# Nanobody substitutions against the Argonaute-2 PAZ domain

The target is the PAZ domain of Drosophila melanogaster Argonaute-2.

Target sequence: LERFSLKAKINNTTNLDYSRRFLEPFLRGINVVYTPPQSFQSAPRVYRVNGLSRAPASSETFEHDGKKVTIASYFHSRNYPLKFPQLHCLNVGSSIKSILLPIELCSIEE

Starting nanobody, numbered sequentially: QVQLQESGGGLVQAGGSLRLSCTTSGFTFSGSLMSWFRQAPGEEREFVGAILWSSGETDYADSVKGRFTISRDNAKNTFYLQMNSLKTEDTAVYYCAKSDTRTSLPEPFSPAYWGQGTQVTVSS

Predicted starting complex, target first:
């Protein structure tokens, strides 16, 4: 069995806007394994992909402790600076709540 | 100032029902995601479900799907958690919460505003 890293597929496309538009239809409905950084002490989880985030991890924001922070700055503050903060995140949430995963922490198993 | 206040908690036998209310003030509802969380003793706070105020669409954690229902009353600035077929595992402090965005991460989903909590105890 061969595995394809989701990072490798994203990294092989050189334009992030084209990568998002090209990849999103193929990603929708695929299951991914999200593996949090080891220091987070959280177990890997399987999520179903609904699409990609609107902005890269470096500019996409969420609420944390009453403040809006970027996904990249959050990981940096947790001592895990993202290697590819310029990439969009996977959106694995519901129709009413986006749950965003940095692509570099996700994998597809065949 | 954003204010959230839960009510309706209490003691109930397994198999029973209970309705929690969250009365809100000090913010506009457009674009708000309103949610319920719970925290059992010795455990981390757990997402229960949410309602998008503008559309009334809901989503639920798998552990409560089919048993819990979230609804809203715009006229009273209140949203509800109807809990049916209660189990002892549902014993927890229940919190309502408000998010200004619909975006989170899995591990540190932390709405901007929280109520003080209401205890629900399900006895066998």
């Amino acid at each position: 069995l061969e595995r394809f890293s989701l990072k490798a597929k994203i990294n092989n496309t050189t334009n992030l806007d084209y990568s998002r538009r090209f990849l999103e239809p193929f990603l929708r409905g695929i299951n991914v394994v999200y593996t949090p950084p080891q220091s987070f002490q959280s177990a890997p989880r399987v999520y179903r992909v609904n699409g990609l985030s609107r902005a890269p991890a470096s500019s996409e924001t969420f609420e944390h402790d009453g403040k809006k922070v970027t996904i990249a700055s959050y990981f940096h503050s947790r001592n895990y600076p993202l290697k590819f903060p310029q990439l969009h995140c996977l959106n694995v949430g519901s129709s009413i709540k986006s749950i965003l995963l940095p692509i570099e922490l996700c994998s597809i198993e065949e | 100032q954003v204010q959230l206040q839960e009510s309706g908690g209490g003691l109930v036998q397994a198999g029973g029902s209970l309705r929690l209310s969250c009365t809100t003030s000090g913010f506009t509802f457009s674009g708000s995601l309103m949610s319920w969380f719970r925290q059992a003793p010795g455990e981390e706070r757990e997402f229960v479900g949410a309602i998008l105020w503008s559309s009334g669409e809901t989503d639920y954690a798998d552990s409560v799907k089919g048993r819990f229902t979230i609804s809203r009353d715009n006229a009273k600035n209140t949203f509800y958690l109807q809990m049916n077929s209660l189990k002892t595992e549902d014993t927890a402090v229940y919190y309502c919460a408000k998010s200004d965005t619909r975006t989170s991460l899995p591990e540190p989903f932390s709405p901007a505003y929280w109520g003080q909590g209401t205890q629900v105890t399900v006895s066998s």

All structures and binding effects described here are predicted by computation rather than measured in a laboratory.

## E57Y and E107F

The nanobody's Glu57, in CDR2, hydrogen-bonds to target Ser95 and rests on Ile96, while its Glu107, in CDR3, grazes target Ser42. What if both become aromatic?

Prediction: The pair is predicted to impair binding relative to the starting nanobody, which remains the current lead. The design cannot be placed reliably on the target, so contacts offer no explanation.

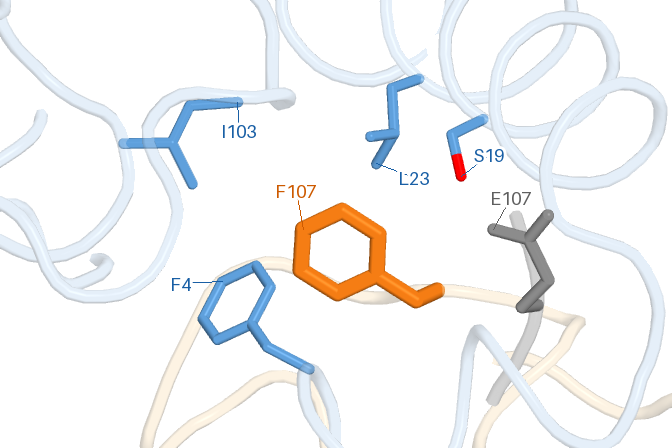
E107F near target Phe4, Leu23 and Ile103, with the old binder overlaid on the new pose (old side chain gray, new orange, target residues blue). Dashes in these pictures mark polar contacts in a single prediction; a bond that most other predictions lack is treated as absent in the text.

## E57I, S99Q, D100Y and E107R

Binder Glu57 and Glu107 change alongside two CDR3 residues: Ser99, which brushes target Glu63, and Asp100, which makes a backbone hydrogen bond with it despite their like charges. How does this combination fare?

Prediction: By the model, this design is less likely to bind. Its pose is uncertain, and no single substitution can be blamed.

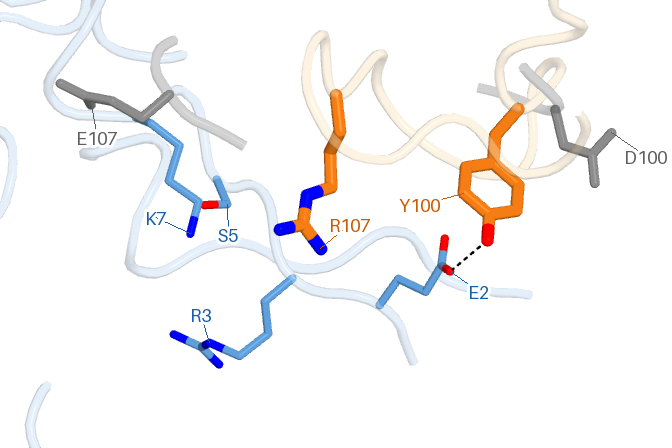
E107R and D100Y near target Glu2, Arg3 and Lys7, with the old binder overlaid on the new pose.

## P108G

Pro108, in CDR3, has no consistent contact with the target. What does glycine do here?

Prediction: P108G is predicted to be beneficial and is carried forward. Gly108 only skims target Phe62, but neighbouring binder Glu107 now lies against target Tyr34 and hydrogen-bonds to it. Removing proline's rigid ring may let the loop settle more favorably.

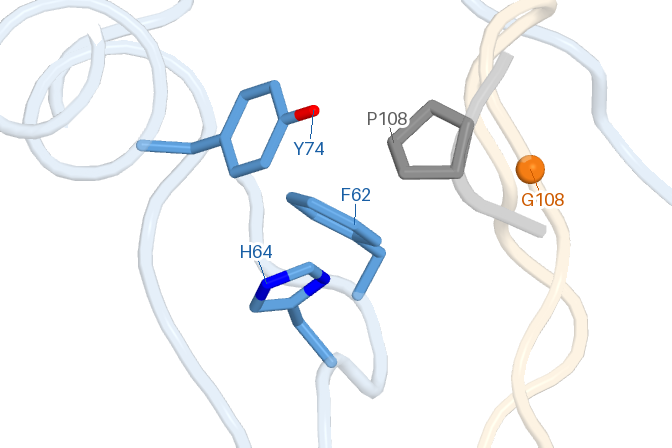
P108G with target Phe62, His64 and Tyr74.

## S104P and L105V

In CDR3, Ser104 pairs backbone to backbone with target Ser98 and Leu100, and Leu105 sits among target Phe62, Ile71 and Tyr74. What happens with proline and valine?

Prediction: Together they are predicted to be deleterious. Val105 keeps leucine's partners, but Pro104, lacking an amide hydrogen, loses the hydrogen bonding to target Ser98. Binder Leu33 and Phe47 also leave target Lys97. Disrupted strand pairing is a plausible cause, though neither substitution is tested alone.

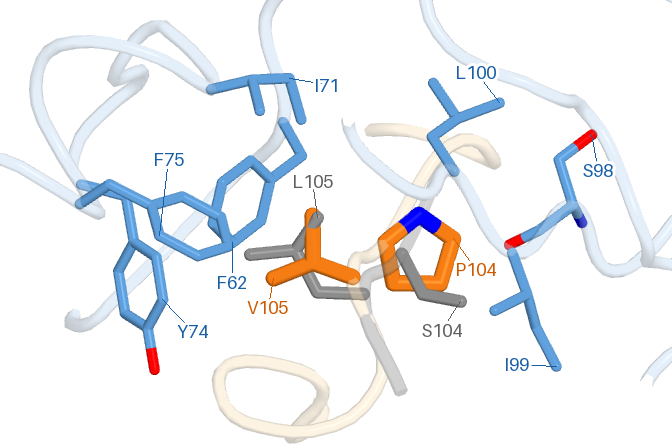
S104P and L105V with target Phe62, Ile71, Tyr74, Ser98 and Leu100.

## T58Y, D59M, R102T and S104Q

In CDR2, Thr58 grazes target Ile96 and Asp59 hydrogen-bonds to target Ser94. In CDR3, Arg102 and Ser104 bond to the target backbone between Ser95 and Leu100. What follows from replacing all four?

Prediction: The design is far less likely to bind, by the model. No dependable pose emerges, so lost polar contacts are only a possible reason.

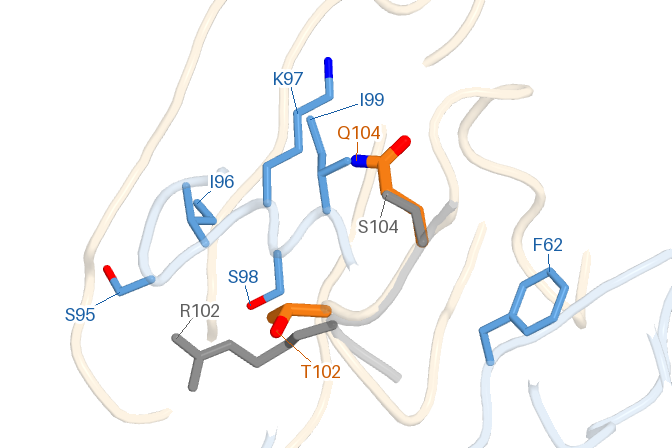
S104Q and R102T with target Ser95, Ile96, Lys97 and Ser98.

## L33Y, R102D, P106A and F109M

Binder Leu33 (CDR1), Arg102 and Phe109 (CDR3) together cover target Ile96 and Lys97, while binder Pro106 nestles against target Tyr34, Tyr47, Ile99 and Leu101. What do these replacements bring?

Prediction: The set is predicted to impair binding. Tyr33 keeps its predecessor's partners, but Asp102 retains only backbone pairing with target Ser98, Ala106 loses target Ile99 and Leu101, and Met109 scarcely reaches target Lys97. The lost packing probably outweighs a new salt bridge between binder Glu44 and target Arg45.

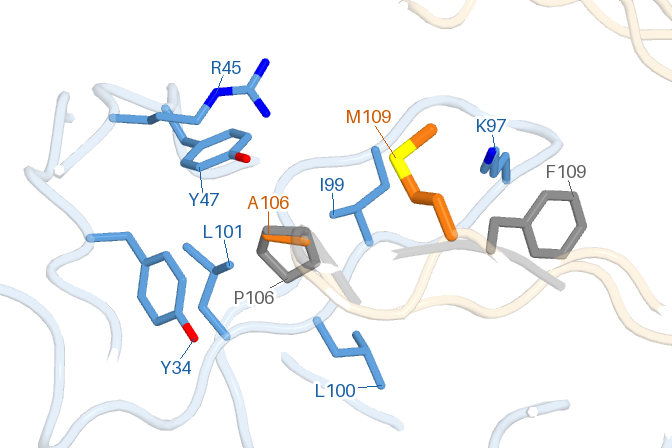
P106A and F109M with target Tyr34, Tyr47, Lys97, Ile99 and Leu101.

## D59Q and T103V

Binder Asp59 contacts target Ser94 and Ile96, and Thr103 in CDR3 leans on target Phe62 and Leu100. How do glutamine and valine compare?

Prediction: The change is predicted to be neutral and is not kept. Gln59 preserves aspartate's contacts and Val103 adds target Thr61, while binder Arg102 loses its bonds to target Ser95 and Ile96. Gains and losses may cancel.

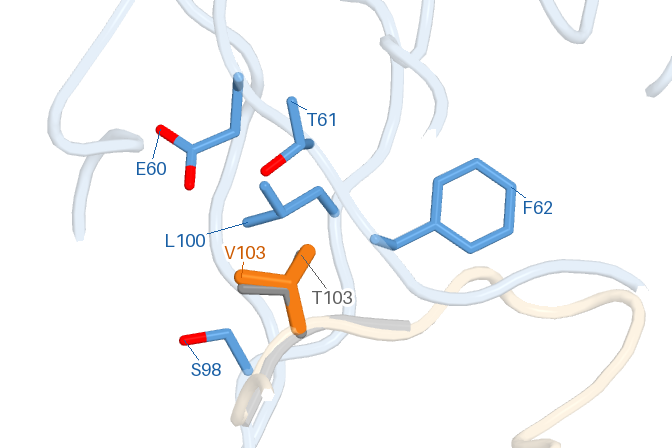
T103V with target Thr61, Phe62 and Leu100.

## F109W

Binder Phe109 rests against target Lys97. What does a larger ring system do?

Prediction: By the model, the design is about as likely to bind as the current lead, which stays. Trp109 adds target Phe62 and Glu63, perhaps offset by binder Pro106 slipping off target Tyr47 and binder Glu107 losing its packing against target Tyr34 and Phe40.

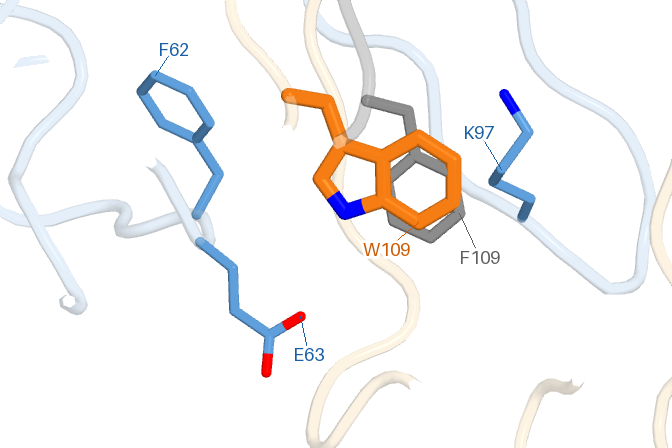
F109W with target Phe62, Glu63 and Lys97.

## E57T, L105W, S110H and P111K

Binder Glu57 bonds to target Ser95, and binder Leu105 occupies the hydrophobic site around target Phe62. Later in CDR3, Ser110 and Pro111 lightly touch target Glu63. How does changing them together turn out?

Prediction: These substitutions are predicted to be strongly deleterious, and the pose is unreliable. Tryptophan may be too bulky at position 105, but its effect is not isolated.

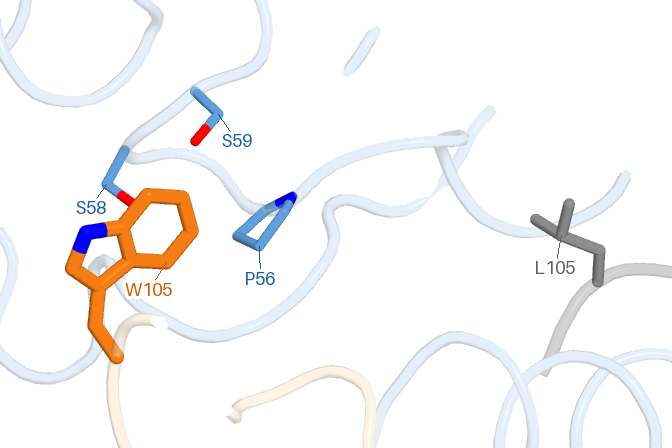
L105W near target Pro56, Ser58 and Ser59, with the old binder overlaid on the new pose.

## R102Q, T103R, P106W and E107Y

Binder Arg102 holds the target backbone, binder Thr103 meets target Phe62 and Leu100, and binder Pro106 and Glu107 both touch target Tyr34. What if this stretch of CDR3 is rewritten?

Prediction: The combination is predicted to impair binding severely. Without a trustworthy pose the cause is unclear, although larger side chains could crowd this closely fitted loop.

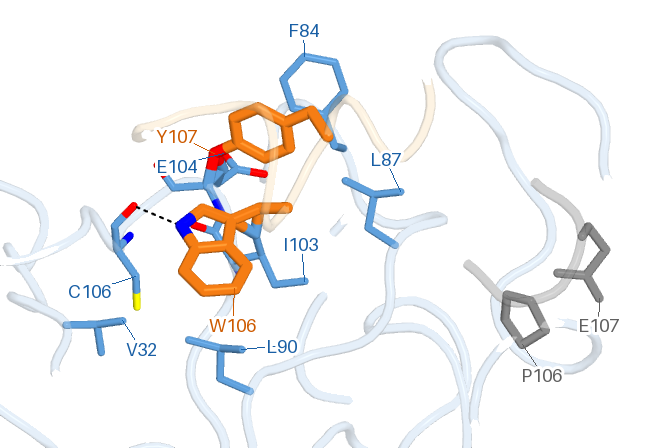
P106W and E107Y near target Val32, Phe84 and Ile103, with the old binder overlaid on the new pose.

## T103Q and F109W

Binder Thr103 lies on target Phe62 and Leu100, and binder Phe109 on target Lys97. What results when glutamine accompanies the tryptophan?

Prediction: This design is predicted to improve binding and becomes the current lead. Gln103 hydrogen-bonds to target Glu60 while keeping Leu100, Trp109 spans target Phe62, Glu63 and Lys97, and binder Ser99 and Ser110 gain hydrogen bonds to target Glu63. Since F109W alone is neutral, glutamine's longer polar reach seems to make the difference, possibly in cooperation with tryptophan.

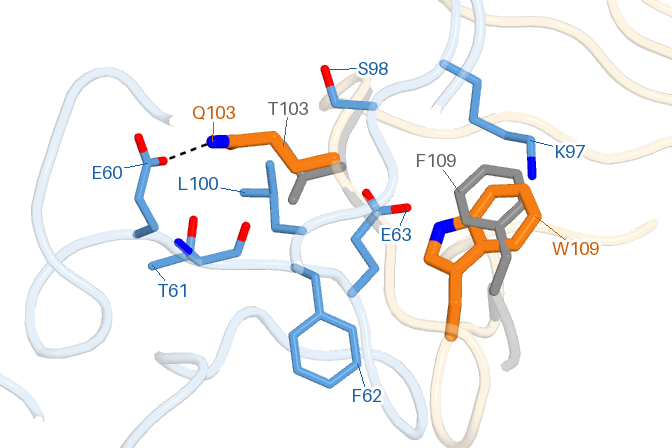
T103Q and F109W with target Glu60, Phe62, Glu63, Lys97 and Leu100.

## D100N

Binder Asp100 makes a backbone hydrogen bond with target Glu63, placing their negative charges close together. What is the effect of uncharged asparagine?

Prediction: D100N is predicted to be deleterious. Asn100 adds hydrogen bonding to target Glu63, but binder Ser99 loses its own bond there, and binder Thr101 and Arg102 lose packing against target Lys68 and Ile96, respectively. These shifts may cost more than relieving the repulsion gains.

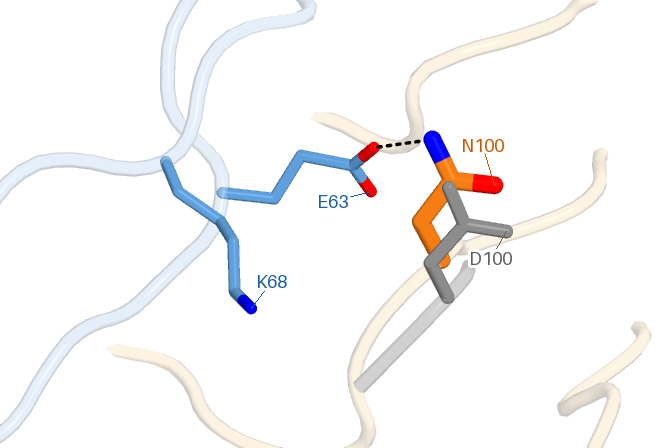
D100N with target Glu63 and Lys68.

## S32A, E57R, T101S and L105M

Ser32 in CDR1 has no stable target contact. Binder Glu57 touches target Ser95 and Ile96, Thr101 meets target Lys68, and Leu105 now contacts target Phe62, Tyr74 and Phe75. What do these substitutions yield?

Prediction: The design is slightly more likely to bind, by the model, and all four substitutions are kept. Met105 adds target Ile71, Arg57 keeps the bond to target Ser95 but leaves Ile96, Ser101 shifts to target Glu63, and Ala32 remains out of contact. Flexible methionine may fit the hydrophobic site better, though credit cannot be assigned.

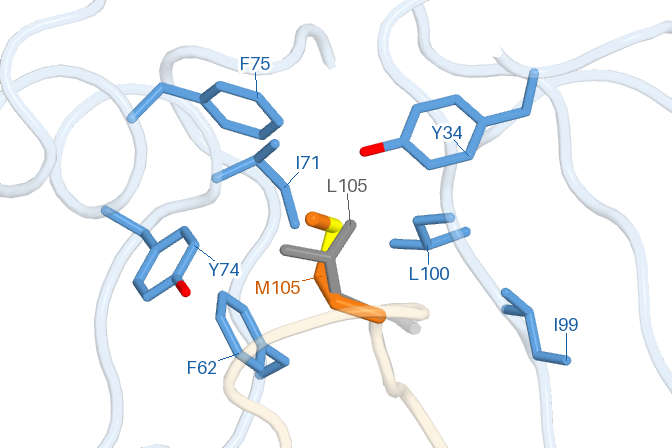
L105M with target Phe62, Ile71, Tyr74 and Phe75.

## E107M

Binder Glu107 hydrogen-bonds to target Tyr34 and lies against it, Phe40 and Ser42. How does methionine fare here?

Prediction: E107M is predicted to impair binding. Met107 keeps target Phe40 and Ser42 but loses Tyr34, suggesting that the carboxylate's hydrogen bond matters.

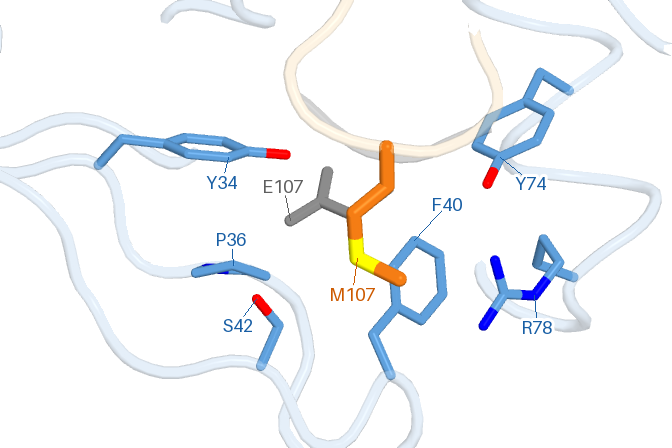
E107M with target Tyr34, Phe40 and Ser42.

## What this target wants from a binder

The best design carries S32A, E57R, T101S, T103Q, L105M, P108G and F109W. It is predicted to bind far better than the starting nanobody, with moderate confidence in the modelled interface.

Final sequence: QVQLQESGGGLVQAGGSLRLSCTTSGFTFSGALMSWFRQAPGEEREFVGAILWSSGRTDYADSVKGRFTISRDNAKNTFYLQMNSLKTEDTAVYYCAKSDSRQSMPEGWSPAYWGQGTQVTVSS

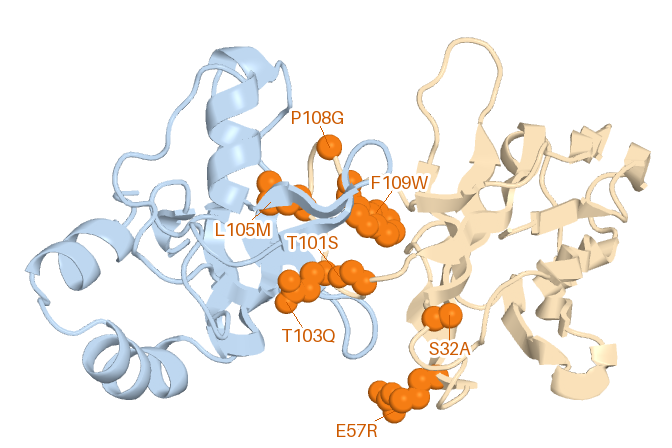
The final complex, with the target pale blue, the binder pale orange and substituted side chains as orange spheres.

The predictions favor an interface carried by CDR3, with Arg102 and Ser104 pairing along the target strand at Ser98 and Leu100. Methionine or leucine at binder position 105 suits the hydrophobic site of target Phe62, Ile71, Tyr74 and Phe75, and proline at 106 suits the patch around target Tyr47 and Ile99. Outside this loop, binder Leu33, Phe47 and Leu52 give hydrophobic cover to target Ile96 and Lys97, while polar residues at binder positions 57 and 59 bond to target Ser95 and Ser94.

The model also favors a flexible Gly108, a Glu107 that bonds to target Tyr34, and a Gln103 that reaches target Glu60, accompanied by Trp109. It disfavors asparagine at binder position 100 and methionine at 107. Less certainly, because they appear only in combinations, it disfavors proline at 104, alanine at 106, replacing Arg102, and tryptophan at 105 or 106.